Researcher: The target is inositol monophosphatase, with this sequence: MSDKQLLHIVIGGELQAPGSTDFKDLKAVEFVGAYASYEEAKTAWRAKAQSTVDNALMRYFVIHAHRLLNPAND

The starting antibody Fv, numbered sequentially along each chain, is: VH: EVQLVQSGAEVKKPGESLKISCKGSGYTFTIYHIGWVRQMPGKGLEWMGIIYTYNLYPRYSPSFQGQVTISADKSITTAYLQWSSLKASDTAMYYCARTTPLVGMDYWGQGTLVTVSS VL: DIVMTQTPLSSPVTLGQPASISCRSSQSLDKTPYVPLYSWLQQRPGQPPRLLIYDTSNRASGVPDRFSGSGAGTDFTLKISRVEAEDVGVYYCMQSIDQVPTFGGGTKVEIK

This is the structural model for those sequences.
């Protein structure tokens, strides 16, 4: 069986407020990495969330990029 | 030792105001936030909202938006839940819980029973 | 609107026998950039809720090893390997997204 590539991207940065989708500074948004699975992306996400727990505005996200590369599946 | 200590039980009449408290200790208050949960008699758990303690920004469940006010005072490490006009349907147990980004609600207060009857 | 569906609603168990509680989230993982975290709470009669399991499978401090959690995707299970009298109570699954929880409806564990 072929392996479907499930590209995931982890990004993060300081938000304007908790629950906001607006970053304080788009130029400071961190690209953490690209991952082949959700589980690998979640592991990277957890390490970043843990390392920044003392900044209540830091938020990291998992972008399901494989769906963006194939928009017919949206 | 992490503790959340809530104010005592309340017996109120419809239309009265009420403010209940949740004092956190044994941790850095501004890193961990306080959520409020309602449990109606014999029922499950309902999230009411959270106060983000670093900037005192409240966030409400849609079901409770406009029905209660959530606030905090950093200087005494205390969160509050308040009603301007109680209804009989507000009769319930109210819990506060410490909320963390990685664990969720890890420590819970003992609860505050609110009884609203005519 | 996220729904956490727990089964069973009631689990009568003979002392020393296992119990298993299931939970499913309606959250579609591929439609949100948020990372959901899954937990289990225990509420003994007359007591506040207590964290048992966080992030799917990690036992909270002081929780006996007869409690275990597992899950994948949106399906999660709490197991009690040998039920003791002190395990009577209601168990809730909980999903947390950006520190906003959604609770399951609860499962009552009782001794038969």
């Amino acid at each position: 069986m072929s392996d479907k590539q499930l590209l995931h991207i982890v990004i993060g940065g300081e938000l304007q407020a908790p629950g906001s989708t607006d970053f304080k500074d788009l130029k400071a948004v961190e690209f953490v990495g690209a991952y082949a699975s959700y589980e690998e992306a979640k592991t990277a996400w957890r390490a970043k969330a843990q390392s920044t727990v003392d900044n209540a505005l830091m938020r990291y996200f998992v972008i399901h990029a494989h769906r963006l590369l194939n928009p017919a599946n949206d | 030792e992490v503790q959340l200590v809530q104010s005592g039980a309340e017996v109120k009449k419809p239309g009265e105001s009420l403010k209940i408290s949740c004092k956190g200790s044994g941790y850095t208050f501004t890193i961990y936030h306080i959520g409020w949960v309602r449990q109606m008699p014999g029922k499950g758990l309902e999230w009411m909202g959270i106060i983000y303690t670093y900037n005192l920004y409240p966030r409400y469940s849609p079901s409770f938006q406009g029905q209660v006010t959530i606030s905090a005072d950093k200087s005494i490490t205390t969160a509050y839940l308040q009603w301007s006009s109680l209804k009989a349907s507000d009769t319930a147990m109210y819990y506060c819980a410490r909320t963390t980004p990685l664990v969720g609600m890890d420590y819970w207060g003992q609860g505050t029973l609110v009884t609203v009857s005519s | 609107d996220i729904v956490m569906t727990q089964t069973p609603l009631s689990s009568p168990v003979t002392l020393g026998q296992p119990a298993s509680i299931s939970c499913r989230s309606s959250q579609s993982l591929d439609k949100t950039p948020y990372v959901p975290l899954y937990s289990w709470l225990q509420q003994r009669p007359g007591q506040p809720p207590r964290l048992l399991i966080y992030d799917t499978s990690n036992r909270a401090s002081g929780v006996p090893d007869r409690f275990s959690g597992s899950g994948a995707g949106t399906d999660f299970t709490l197991k009690i390997s040998r039920v003791e009298a002190e395990d009577v109570g209601v168990y809730y699954c909980m999903q947390s997204i950006d520190q906003v929880p959604t609770f399951g409806g609860g499962t009552k564990v009782e001794i038969k």

Modeller: All structures and binding outcomes here are computed rather than measured.

Researcher: Is binding to the target preserved, improved or reduced following VH I31H?

Modeller: It is predicted to be preserved. In CDR-H1, I31 rests against target D54, a loop residue, and histidine does the same. The contact seems to accept either a hydrocarbon side chain or a polar ring. With no clear gain, the starting design remains the running best.

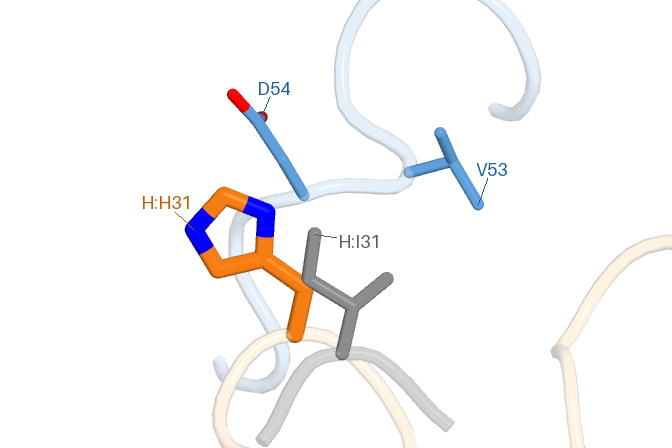
VH I31H beside target V53 and D54, with the old side chain in gray, the new one in orange and target residues in blue. Throughout, dashed lines are the polar contacts of just the one model drawn; the text follows the consensus of the predictions, so the two can differ.

Researcher: What's the likely effect of VL D55Y?

Modeller: A large predicted loss in binding. D55 in CDR-L2 forms salt bridges with K42 and R46 on a target helix, and with tyrosine there, no reliable binding pose emerges. A small, negative carboxylate suits those neighbouring positive charges, and a bulky neutral ring probably cannot stand in for it.

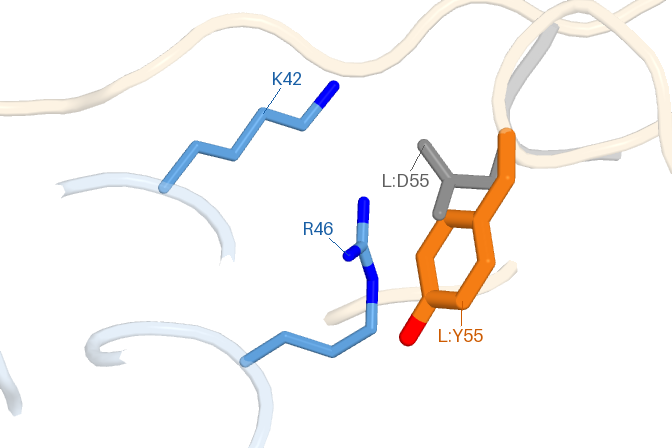
VL D55Y laid onto the earlier design's pose, with target K42 and R46.

Researcher: Characterise the binding outcome of VL P36Y.

Modeller: Binding is predicted to be impaired. P36 in CDR-L1 only grazes target Y38 and K42, while the tyrosine makes a backbone hydrogen bond to Y38. That new bond doesn't explain the loss. Proline restricts the backbone, so it may be holding this part of the loop in a useful shape.

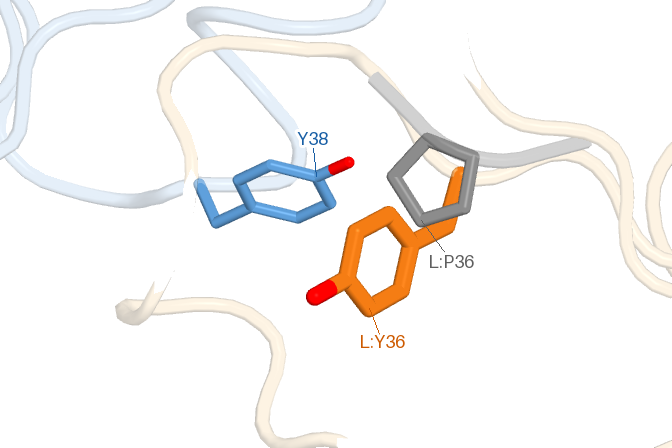
VL P36Y shown with target Y38.

Researcher: Does VL V35L help or hurt?

Modeller: It hurts predicted binding badly. V35 in CDR-L1 nestles against target K42 and W45 on the helix and V62 on a strand. With leucine, the Fv cannot be placed with confidence. Both side chains are hydrophobic, but leucine is longer and branches farther from the backbone, so the space may be too tight for it.

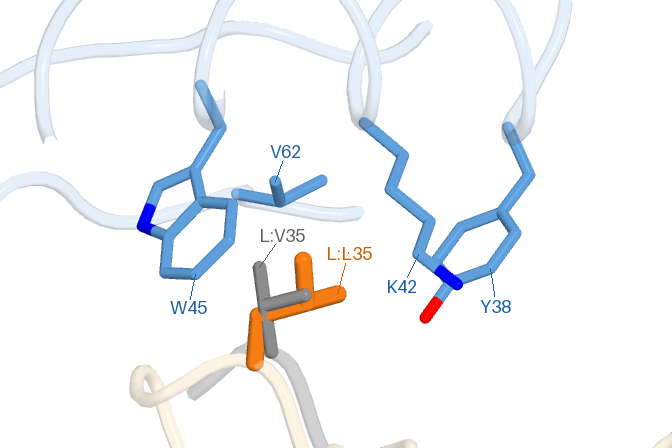
VL V35L among target Y38, K42, W45 and V62.

Researcher: Does binding survive VL Y34W/D55W/D98Q intact?

Modeller: No, it is expected to weaken sharply. In the running best, VL Y34 lies against target F61, VL D55 pairs with target K42 and R46, and D98 in CDR-L3 forms a salt bridge with target R59. The variant has no dependable pose. Removing the acidic groups while adding bulk is a plausible cause, though the loss can't be divided among the edits.

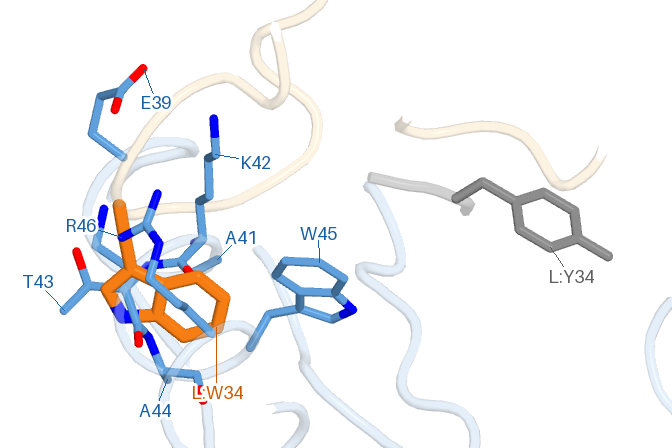
VL Y34W laid onto the earlier design's pose, with target residues E39 through R46.

Researcher: Will VL D98S let the binder engage the target more strongly?

Modeller: No, much less strongly, according to the prediction. Serine is short and neutral, so it cannot keep the salt bridge to target R59, and no convincing complex forms. As this edit stands alone, it suggests that the position needs the aspartate's charge or reach, and that polarity is not enough.

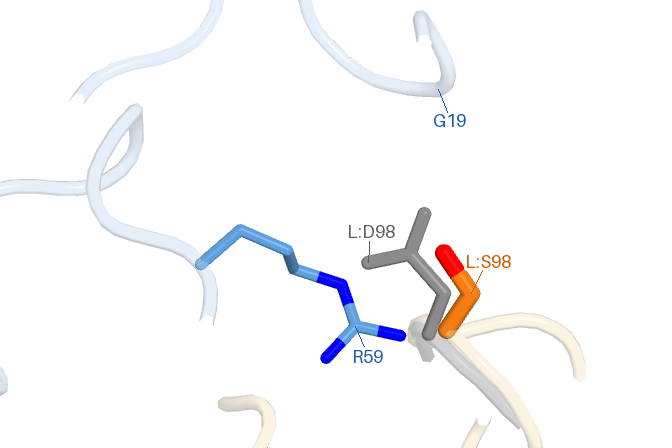
VL D98S near target G19 and R59.

Researcher: Is binding preserved, improved or reduced following VL D30Y?

Modeller: Predicted binding is preserved. D30 in CDR-L1 lies against target H64 and R67 and forms a salt bridge with R67. Tyrosine still touches both, but the salt bridge goes, as does the backbone hydrogen bond from VL T32 to target H64. The ring's broad surface may compensate. The starting design is still the running best.

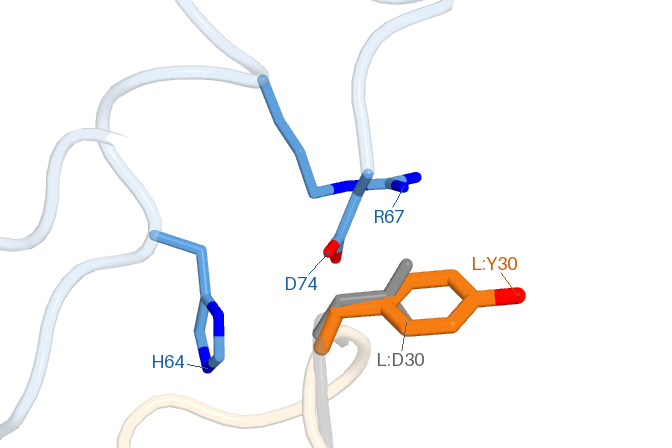
VL D30Y with target H64, R67 and D74.

Researcher: What's the likely effect of VH N55L?

Modeller: A predicted gain in binding. N55 in CDR-H2 only brushes target P18, whereas leucine settles against target P18, A56 and L57. These loop residues offer a nonpolar patch, which probably suits a hydrocarbon side chain better than a polar amide. This variant becomes the running best, so VH L55 is carried forward.

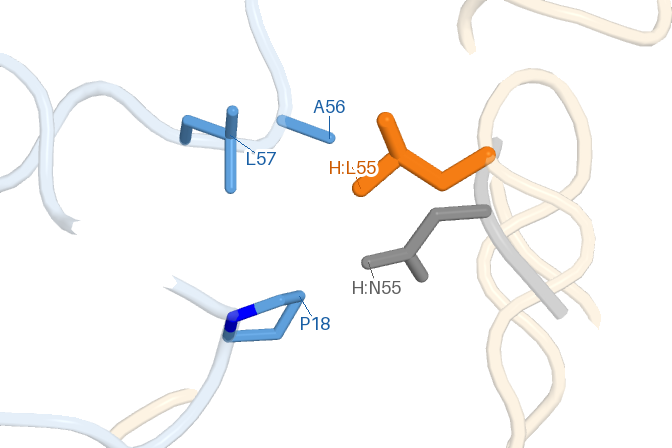
VH N55L with target P18, A56 and L57.

Researcher: Characterise the binding outcome of VH R59V/L102H together with VL D55Y.

Modeller: Severely impaired binding is predicted. Beforehand, VH R59 touches target P18 and G19, close to the like charge of the target's own R59. VH L102 in CDR-H3 lies along target W45, R46, A49 and Q50, and VL D55 has its salt bridges. Afterwards there is no trustworthy pose. VL D55Y was very damaging alone and could be enough to explain this, so the variant says little about the VH edits.

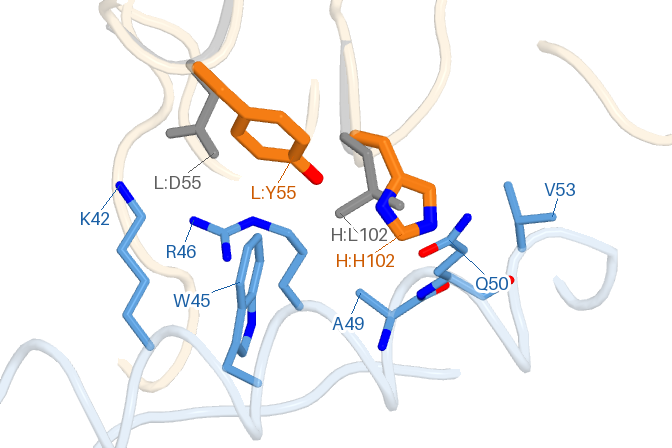
VH L102H and VL D55Y laid onto the earlier design's pose, with target K42, W45, R46, A49, Q50 and V53.

Researcher: Does VL P33A help or hurt?

Modeller: It helps predicted binding greatly. P33 in CDR-L1 sits against target F61 and makes a backbone-to-backbone hydrogen bond with target V62. Alanine keeps both, so the contacts don't account for the gain. Releasing the proline ring may let the loop lie more comfortably along the target strand. VL A33 joins VH L55 in the running best.

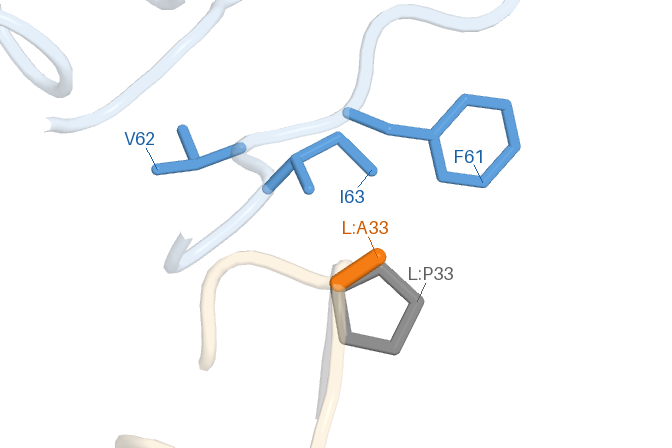
VL P33A alongside target F61, V62 and I63.

Researcher: Does binding survive VL L29P/D30Q/K31D intact?

Modeller: Yes, and it is predicted to improve. At VL 29, proline keeps leucine's contact with target Y38 and its backbone hydrogen bond to target H64. VL Q30 stays against target H64 and R67, exchanging the salt bridge for a backbone hydrogen bond to R67. At VL 31, lysine puts a positive charge near that same arginine, while aspartate forms a salt bridge with it.

Turning repulsion into attraction is a plausible contributor, but no variant isolates it. All three CDR-L1 edits pass into the running best.

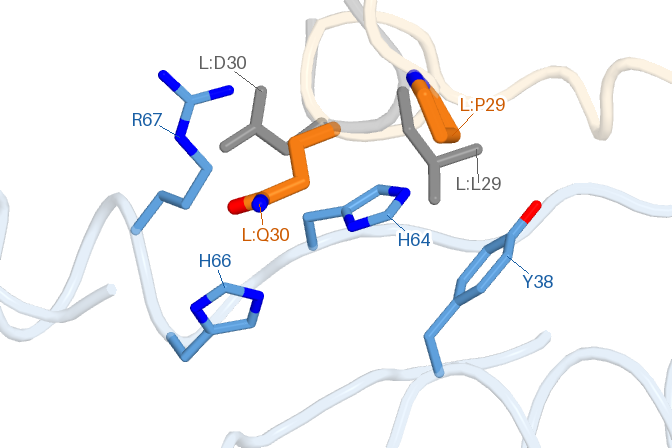
VL D30Q and L29P with target Y38, H64, H66 and R67.

Researcher: Will VL D31S/V35Q/D98W let the binder engage the target more strongly?

Modeller: No, the modelled binding is far weaker, and the pose becomes uncertain. The edits remove the aspartates that pair with target R67 and R59, and put a longer, polar side chain where valine meets target K42, W45 and V62. The result agrees with the earlier losses at VL 35 and 98, although each edit's share is unknown.

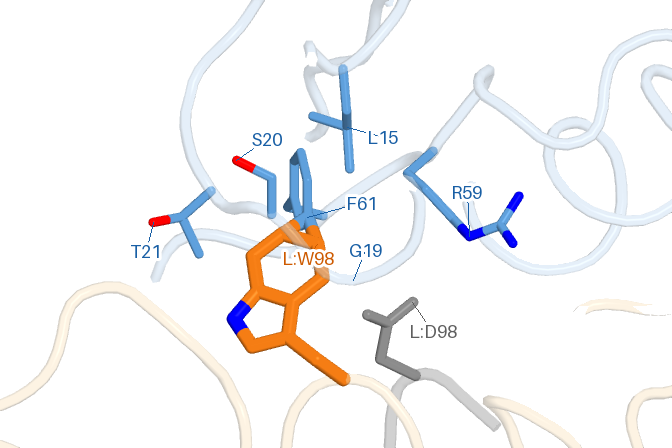
VL D98W with target L15, G19, S20, T21, R59 and F61.

Researcher: Is binding preserved, improved or reduced following VH Y57A?

Modeller: It is predicted to be greatly reduced. Y57 in CDR-H2 covers target A17 and P18, while alanine makes no consistent contact. VH R59 also ceases to sit near target R59, but any relief of repulsion fails to offset the loss. Aromatic rings often stack well on proline, and a methyl group is probably too small to reach this loop.

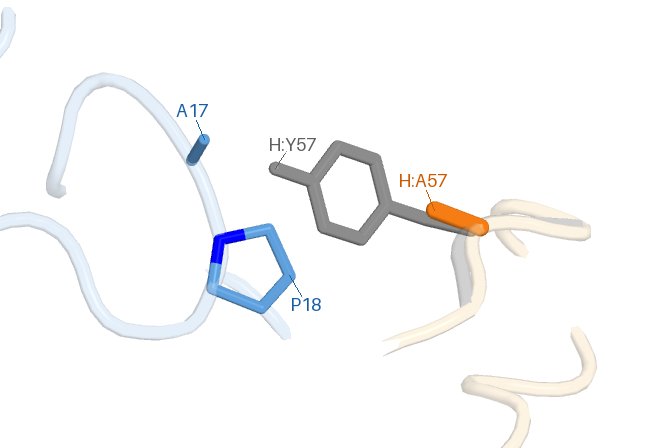
VH Y57A beside target A17 and P18.

Researcher: What's the likely effect of VH Y52P with VL Q30L/L37I?

Modeller: A large loss in computed binding. Each edited position keeps its neighbours: VH 52 touches target P18, VL 30 touches target H64 and R67, and VL 37 touches target W45. However, VL 30 loses its backbone hydrogen bond to R67. Elsewhere, VH Y57 loses target A17 and VH L102 loses target A49, while VH R59 gains contact with target P18.

These scattered changes suggest a shifted fit, perhaps from proline distorting CDR-H2, but no single edit can be blamed.

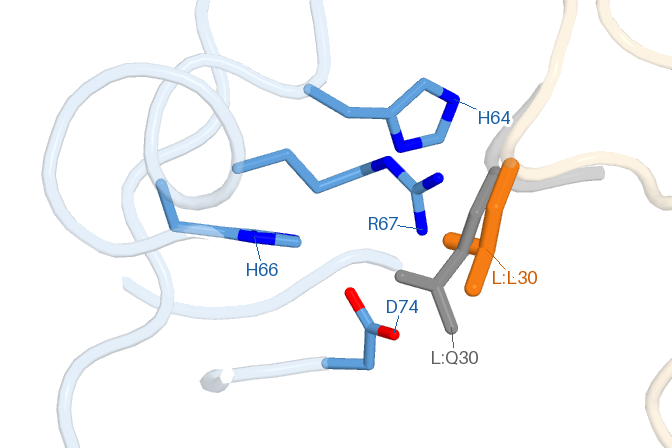
VL Q30L with target H64, H66, R67 and D74.

Researcher: Characterise the binding outcome of VH R59K.

Modeller: Predicted binding is heavily impaired. In the running best, this CDR-H2 arginine touches target G19 despite lying near target R59. Lysine keeps the charge but holds no lasting contact, and VH L55 loses its contact with target A56. Arginine's longer reach and flat guanidinium group may provide a fit that a positive charge alone cannot.

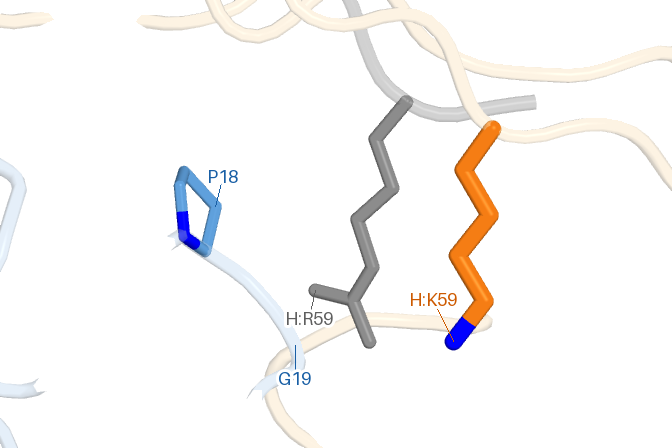
VH R59K near target P18 and G19.

Researcher: Does VH Y52F help or hurt?

Modeller: It hurts predicted binding. Phenylalanine meets target P18 as tyrosine does, and VH R59 is no longer close to target R59. Neither observation explains a loss. Since the side chains differ only by a hydroxyl, that group may help to organise this part of CDR-H2.

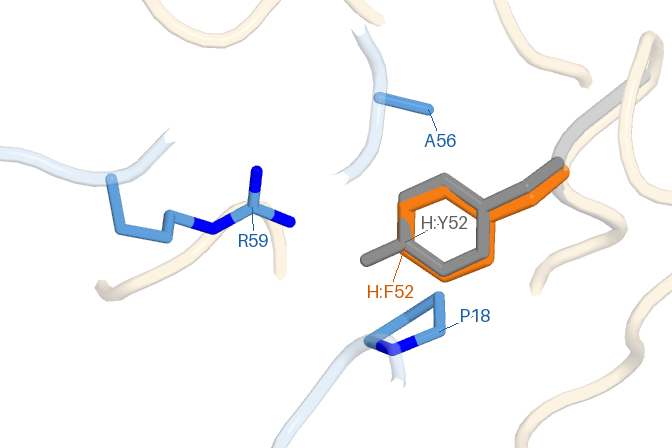
VH Y52F with target P18, A56 and R59.

Researcher: Does binding survive VH L102G intact?

Modeller: No, it is expected to weaken. Leucine spreads across target W45, R46, A49 and Q50 on the helix, whereas glycine offers only a backbone hydrogen bond to R46. That bond probably cannot repay the lost nonpolar contact, and glycine may also loosen CDR-H3. The running best keeps its leucine.

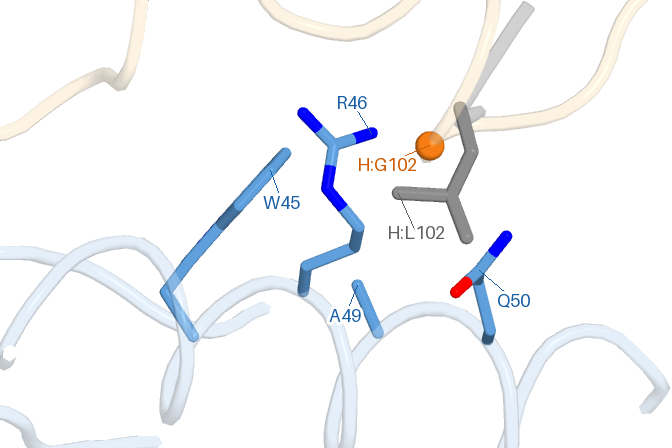
VH L102G against target W45, R46, A49 and Q50.

Researcher: Which design is best overall?

Modeller: The one carrying VH N55L and VL L29P/D30Q/K31D/P33A. It is predicted to bind far better than the start, and its interface is modelled with confidence. Its sequence is: VH: EVQLVQSGAEVKKPGESLKISCKGSGYTFTIYHIGWVRQMPGKGLEWMGIIYTYLLYPRYSPSFQGQVTISADKSITTAYLQWSSLKASDTAMYYCARTTPLVGMDYWGQGTLVTVSS VL: DIVMTQTPLSSPVTLGQPASISCRSSQSPQDTAYVPLYSWLQQRPGQPPRLLIYDTSNRASGVPDRFSGSGAGTDFTLKISRVEAEDVGVYYCMQSIDQVPTFGGGTKVEIK

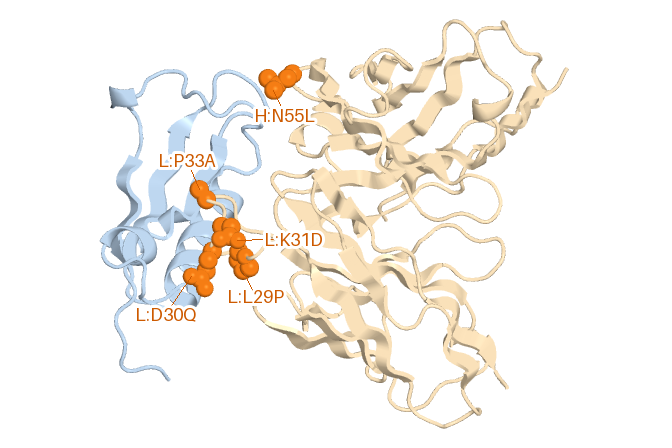
The whole final complex, with the target in pale blue, the binder in pale orange and the side chains that differ from the start as orange spheres.

Researcher: What does this target want from a binder?

Modeller: The predictions favor acidic side chains facing its basic ones: VL D55 at target K42 and R46, VL D98 at target R59, and VL D31 at target R67. Single edits support the first two, while D31 gains only as part of a group. VL 30 can do without its charge.

They also favor nonpolar side chains of a fitting size. That means a compact valine at VL 35 between the target's helix and strand, leucine at VH 102 along target W45 to Q50, and leucine at VH 55 against target P18, A56 and L57. Around the target loop from A17 to G19, they prefer tyrosines at VH 52 and 57 and arginine at VH 59. In CDR-L1, they favor alanine at VL 33, where the backbone bonds to target V62, but proline over tyrosine at VL 36. VH 31 tolerates either isoleucine or histidine.

The changes to avoid, on these predictions, are neutralising VL D55 or D98 and cutting back VH Y57 or L102. Similar chemistry is no guarantee of safety either, since VL V35L, VH R59K and VH Y52F all lower the computed binding.